# A minibinder against a HicB-like antitoxin domain

The binder covers a patch of a HicB-like antitoxin domain-containing protein where strands and loops lie beside a helix. Valine, proline and alanine make the middle of this surface largely nonpolar, while aspartates and glutamates line its rim.

Target sequence: MRKVIQFSIYKGDLYYVAEGINIPVVTQGKTLDELINNLKEALQLFLEDEDLSKYDIQTNPAIIANIELNNLIYA

Starting binder, 75 residues: DKFIERFIMEGPREEVERLLLFIIQRSYEKGEIGREIAEKMMRMVRYYAAARTLESRRHLRTFYRILERFPERAQ

All structures here are computed, and each effect is judged from a predicted interface with no laboratory measurement.

The binder's third helix lies across target V26, T27 and Q28. Its fourth helix runs from target P24 along the target helix, offering arginines to E41, D49 and E50. Every swap is made in the binder and compared with the current lead, the best design up to that point.

## Around target Q28 and P24

E32D is predicted to be binding-neutral and is not kept. This loop residue hydrogen-bonds to target Q28 through its backbone, which the shorter aspartate does too. Elsewhere, binder R73 loses its contacts with target N38 and E41 at no evident cost.

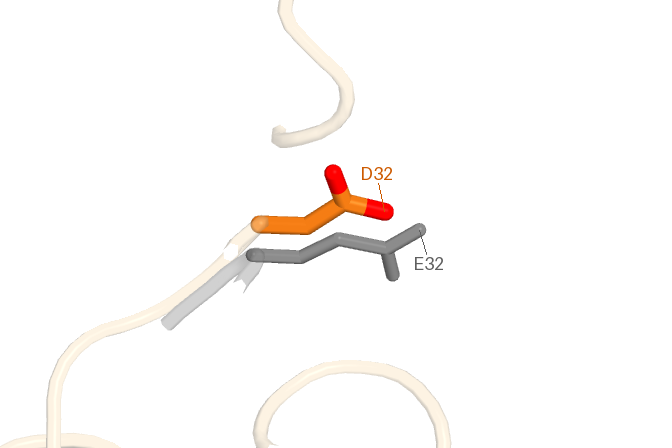
E32D, with the old side chain gray and the new one orange; target residues, blue in these close-ups, are too distant to appear here. These views use one predicted model apiece and draw its polar contacts as dashes; the text counts only contacts that most of the models share.

Swapped into the current lead, F63R impairs predicted binding and is dropped. Binder F63, on the fourth helix, rests against target P24, whereas the arginine variant cannot be placed reliably. A charge probably suits the nonpolar proline ring poorly.

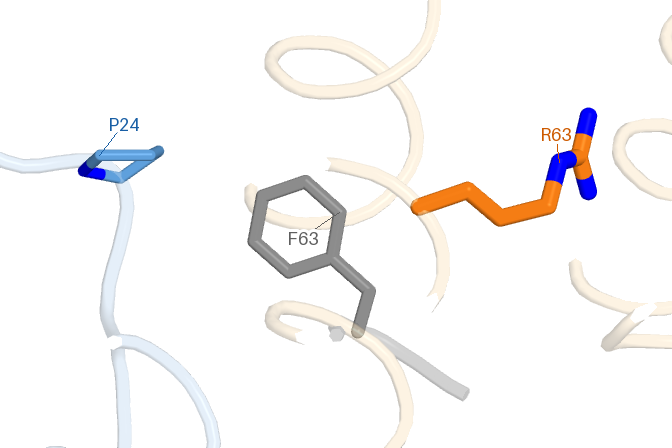
F63R beside target P24, with the variant overlaid on the earlier design's pose.

The I37L swap seems to help greatly in the prediction, and this variant becomes the current lead. Both isomers sit on target V26, T27 and Q28. Nearby, binder E36 gains contact with target Y10, and binder K40 loses its hydrogen bond to that tyrosine. These shifts hardly explain so large a gain. Leucine branches farther from the backbone and favors helices, so it may seat the third helix better.

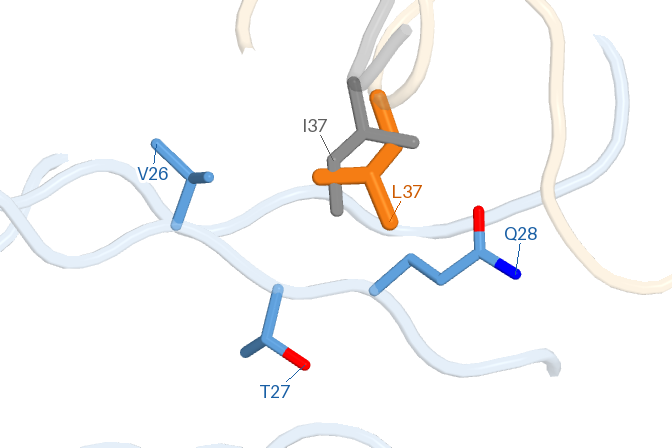
I37L against target V26, T27 and Q28.

## The strand face and the target helix

When K40A is introduced, the modelled complex is weaker, so the current lead stands. Binder K40 reaches from the third helix across target Y10 and V17 to form a salt bridge with E19, while alanine only grazes Y10 and E19. Binder R43 takes over the bridge, but the fourth helix loses contacts, including that between binder R58 and target E50. The cost could arise at either site.

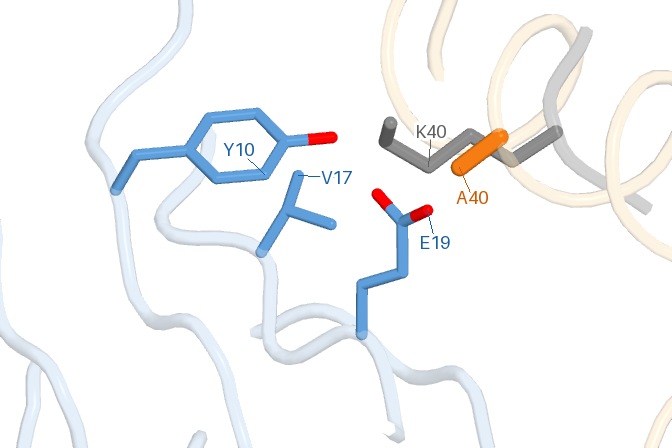
K40A near target Y10, V17 and E19.

Introduced into the current lead, R61M + I66A + F70Y produces a large loss in predicted binding and is set aside. On the fourth helix, binder R61 pairs with target D49, I66 covers target A42, and F70 leans on target Q28. The variant has no dependable placement. Lost charge, reduced bulk and an added hydroxyl are all plausible causes.

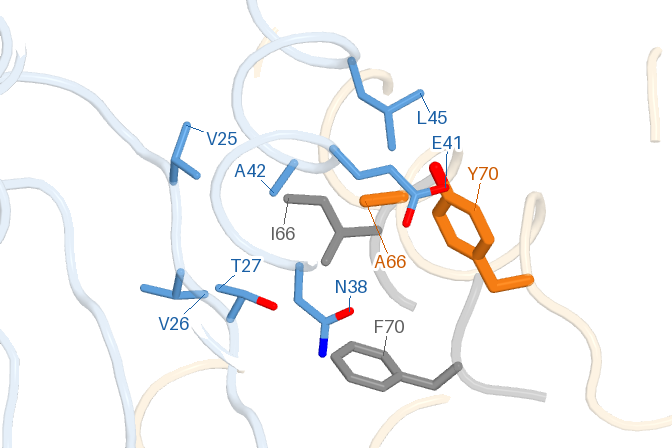
F70Y and I66A overlaid on the earlier pose, among target V25, V26, T27, N38, E41, A42 and L45.

E32I + K40A + F63I is a predicted gain for binding, and all three swaps pass into the current lead. Binder I32 gives up the backbone hydrogen bond and only brushes target Q28. Binder A40 touches target E19, R43 again supplies the salt bridge, and I63 stays on target P24, now joined by binder T62. Hydrogen bonds to target Y55 disappear. Since K40A alone is unfavorable, the benefit probably involves one or both of the other swaps.

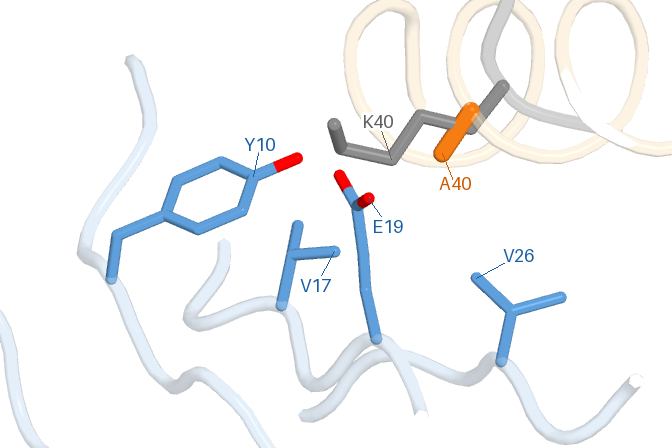
K40A within the triple swap, with target Y10, V17, E19 and V26.

Placed in the current lead, R65N does not appreciably alter predicted binding and is not retained. The fourth-helix arginine forms a salt bridge with target D49, whereas asparagine scarcely reaches target L45. Binder R61 also pairs with D49, which may make this bridge dispensable.

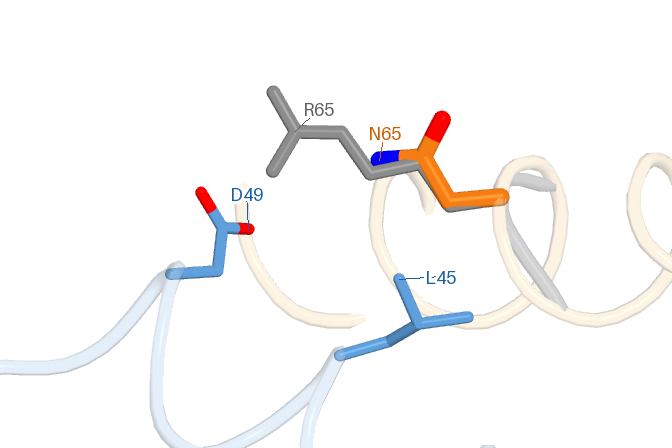
R65N near target L45 and D49.

## The third helix and its approach loop

The M42K swap seems to do nothing to computed binding, so methionine stays. Neither side chain at this third-helix position makes lasting contact with the target.

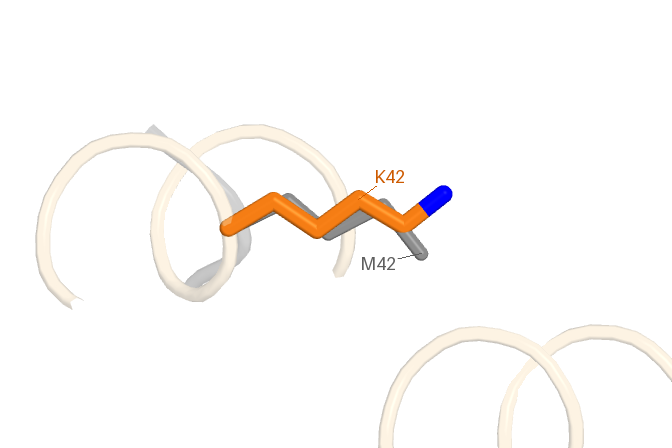
M42K, with no target residue near enough to draw.

With R35K + M44K + T53S, the modelled complex is about as tight as before, and the current lead is unchanged. Binder K35 lacks the arginine's salt bridge to target D13. Binder K44 preserves methionine's contacts with target E19, P24 and V26 and adds hydrogen bonds to the backbone of target G20 and I23. Binder loop position 53 stays off the interface. A loss and a gain may cancel, or each may matter little.

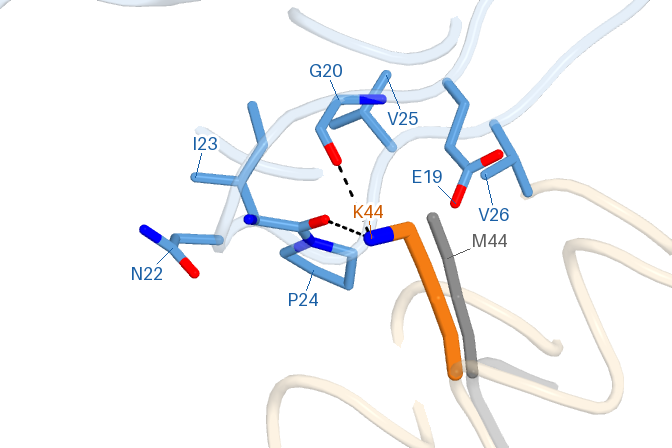
M44K beside target E19, G20, I23, P24 and V26.

L37H + R43Y + R65S produces a steep loss in expected binding and is discarded. It replaces the leucine on target V26, T27 and Q28, along with the arginines paired with target E19 and D49. The new contacts are uncertain. Polar histidine at a position sensitive even to an isomer change is a reasonable suspect, but no variant isolates it.

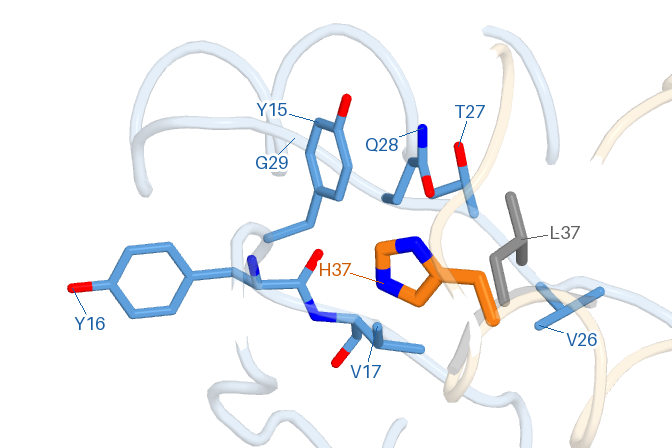
L37H overlaid on the earlier pose, with target residues including Y15, V17, V26, T27 and Q28.

G34N is a loss for predicted binding, so the loop keeps its glycine. Asparagine retains the backbone hydrogen bond to target Q28, adds another bond to it and touches target Y15. Meanwhile, binder R35 loses its salt bridge to target D13. That bridge also vanishes in the neutral variant containing R35K, so loop strain or crowding may be the better explanation.

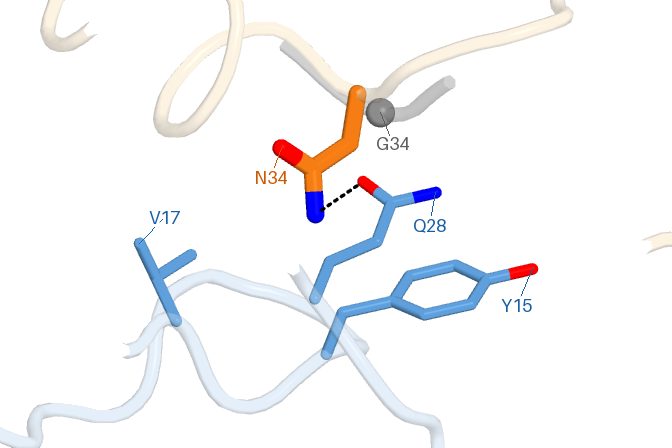
G34N near target Y15, V17 and Q28.

## The fourth helix and its neighbors

Swapped into the current lead, R43H + R65P + I66E severely impairs modelled binding and is left behind. Binder R43 and R65 pair with target E19 and D49, and I66 covers target A42, but their replacements cannot be positioned with confidence. Proline may disrupt the helix, glutamate may be ill-suited to a nonpolar contact, and the combination makes the binder less positive against an acidic surface.

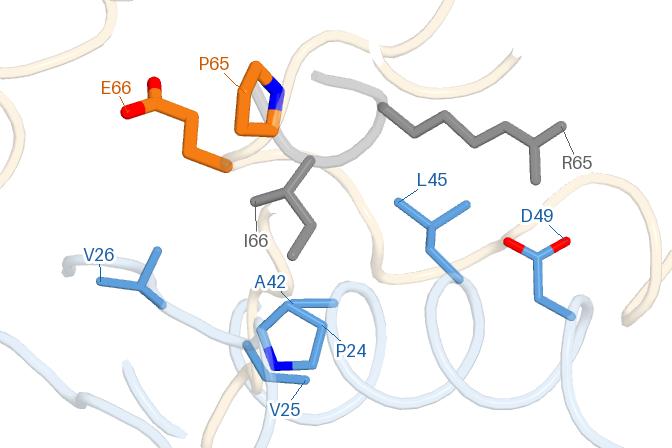
I66E and R65P overlaid on the earlier pose, with target P24, V25, V26, A42, L45 and D49.

The I63V swap appears to make little difference in the prediction and is not adopted. Valine is a carbon smaller than isoleucine yet still meets target P24.

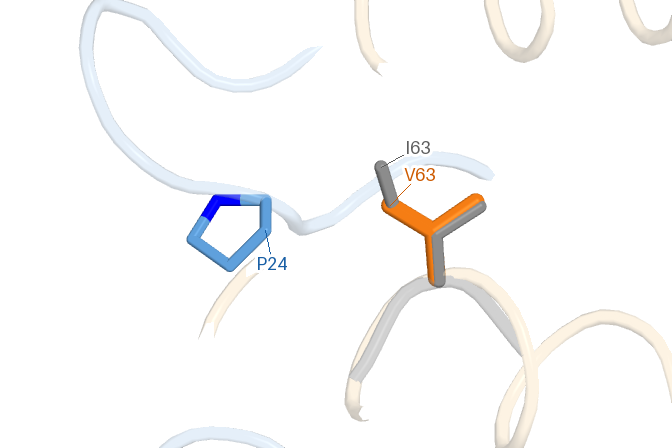
I63V beside target P24.

When I63L is introduced, predicted affinity is essentially no different, and isoleucine remains. Leucine also rests on target P24, suggesting that this site accepts several aliphatic shapes.

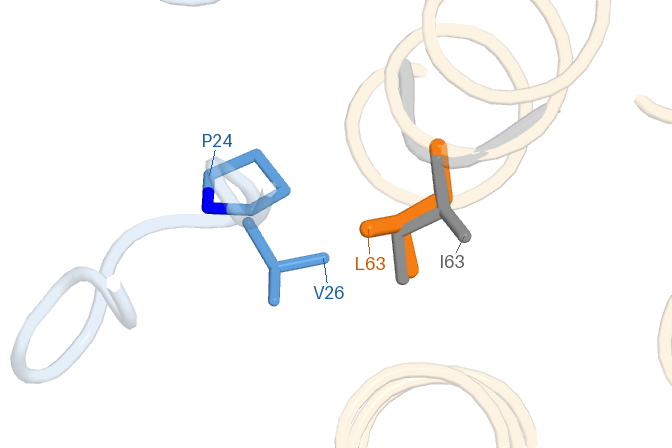
I63L with target P24 and V26.

Introduced into the current lead, E36R + H59M + F70S produces a large drop in computed binding and is not kept. Binder E36 lies against target Y10 and G12 and hydrogen-bonds to the backbone of D13, despite that residue's like charge. Binder H59 contacts target P24, and F70 covers target T27 and Q28. No reliable arrangement emerges for the variant. Any relief of repulsion is presumably outweighed by lost packing or hydrogen bonding.

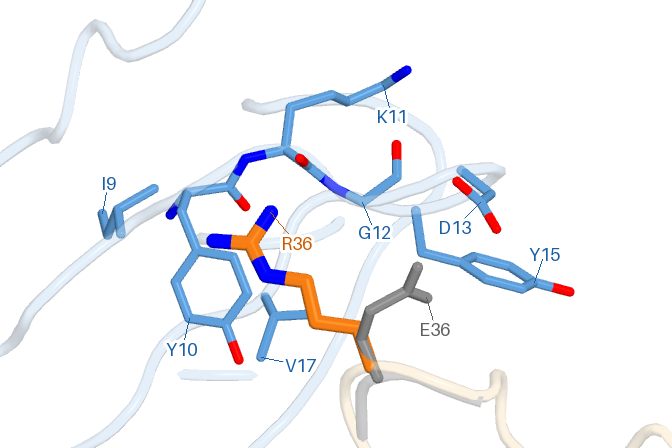
E36R overlaid on the earlier pose, near target residues including Y10, G12 and D13.

P71I is a gain for predicted binding and joins the current lead. Neither residue touches the target consistently, but nearby binder R73 gains a salt bridge with target E41. Proline lacks the backbone NH that helical hydrogen bonding needs, so replacing it probably steadies the end of the fourth helix.

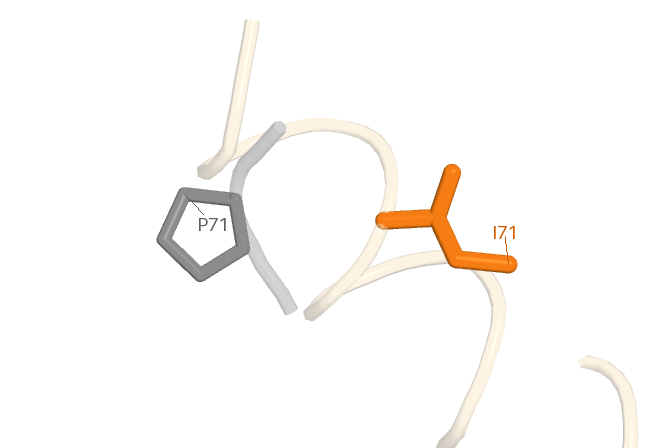
P71I, with the old binder overlaid on the new pose and no target residue close enough to show.

## Beside target E19 and V26

Swapped into the current lead, M44R leaves expected binding about the same and is not carried forward. Methionine on the third helix contacts target P24 and V26. Arginine keeps V26 but trades P24 for a salt bridge with target E19 and a hydrogen bond to the backbone of target G20. Binder F70 also slips off target T27. The polar gains may simply offset the lost packing.

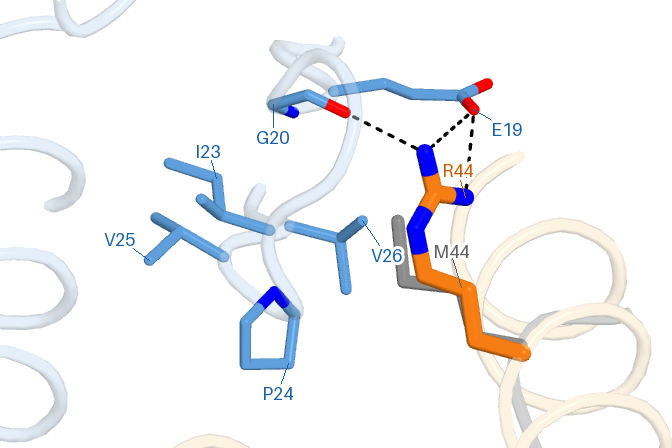
M44R among target E19, G20, I23, P24, V25 and V26.

## The interface as a whole

The best design carries E32I + I37L + K40A + F63I + P71I. Its interface is modelled with confidence, and its predicted binding is far better than that of the starting binder.

Final sequence: DKFIERFIMEGPREEVERLLLFIIQRSYEKGIIGRELAEAMMRMVRYYAAARTLESRRHLRTIYRILERFIERAQ

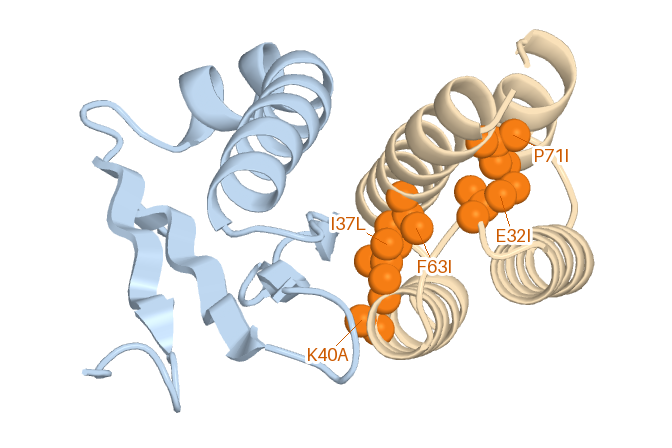
The final complex, with the target pale blue, the binder pale orange and side chains that differ from the start as orange spheres.

The predictions favor nonpolar packing across the middle of the site. The clearest preference is leucine at binder position 37, against target V26, T27 and Q28. Binder position 63 accepts isoleucine, valine or leucine over target P24, while position 44 accepts the long chains of methionine, lysine or arginine. Binder I66 and F70 look worth preserving, although they change only in combined swaps.

At the rim, the favored design sets arginines against target D13, E19, E41, D49 and E50, though an individual bridge can be expendable and extra polar contacts need not help. The predictions also favor glycine at binder position 34 and isoleucine over proline at 71. They argue against arginine at 63, against trimming binder K40 on its own and, more tentatively, against polar residues at 37, 66 or 70 and a proline at 65.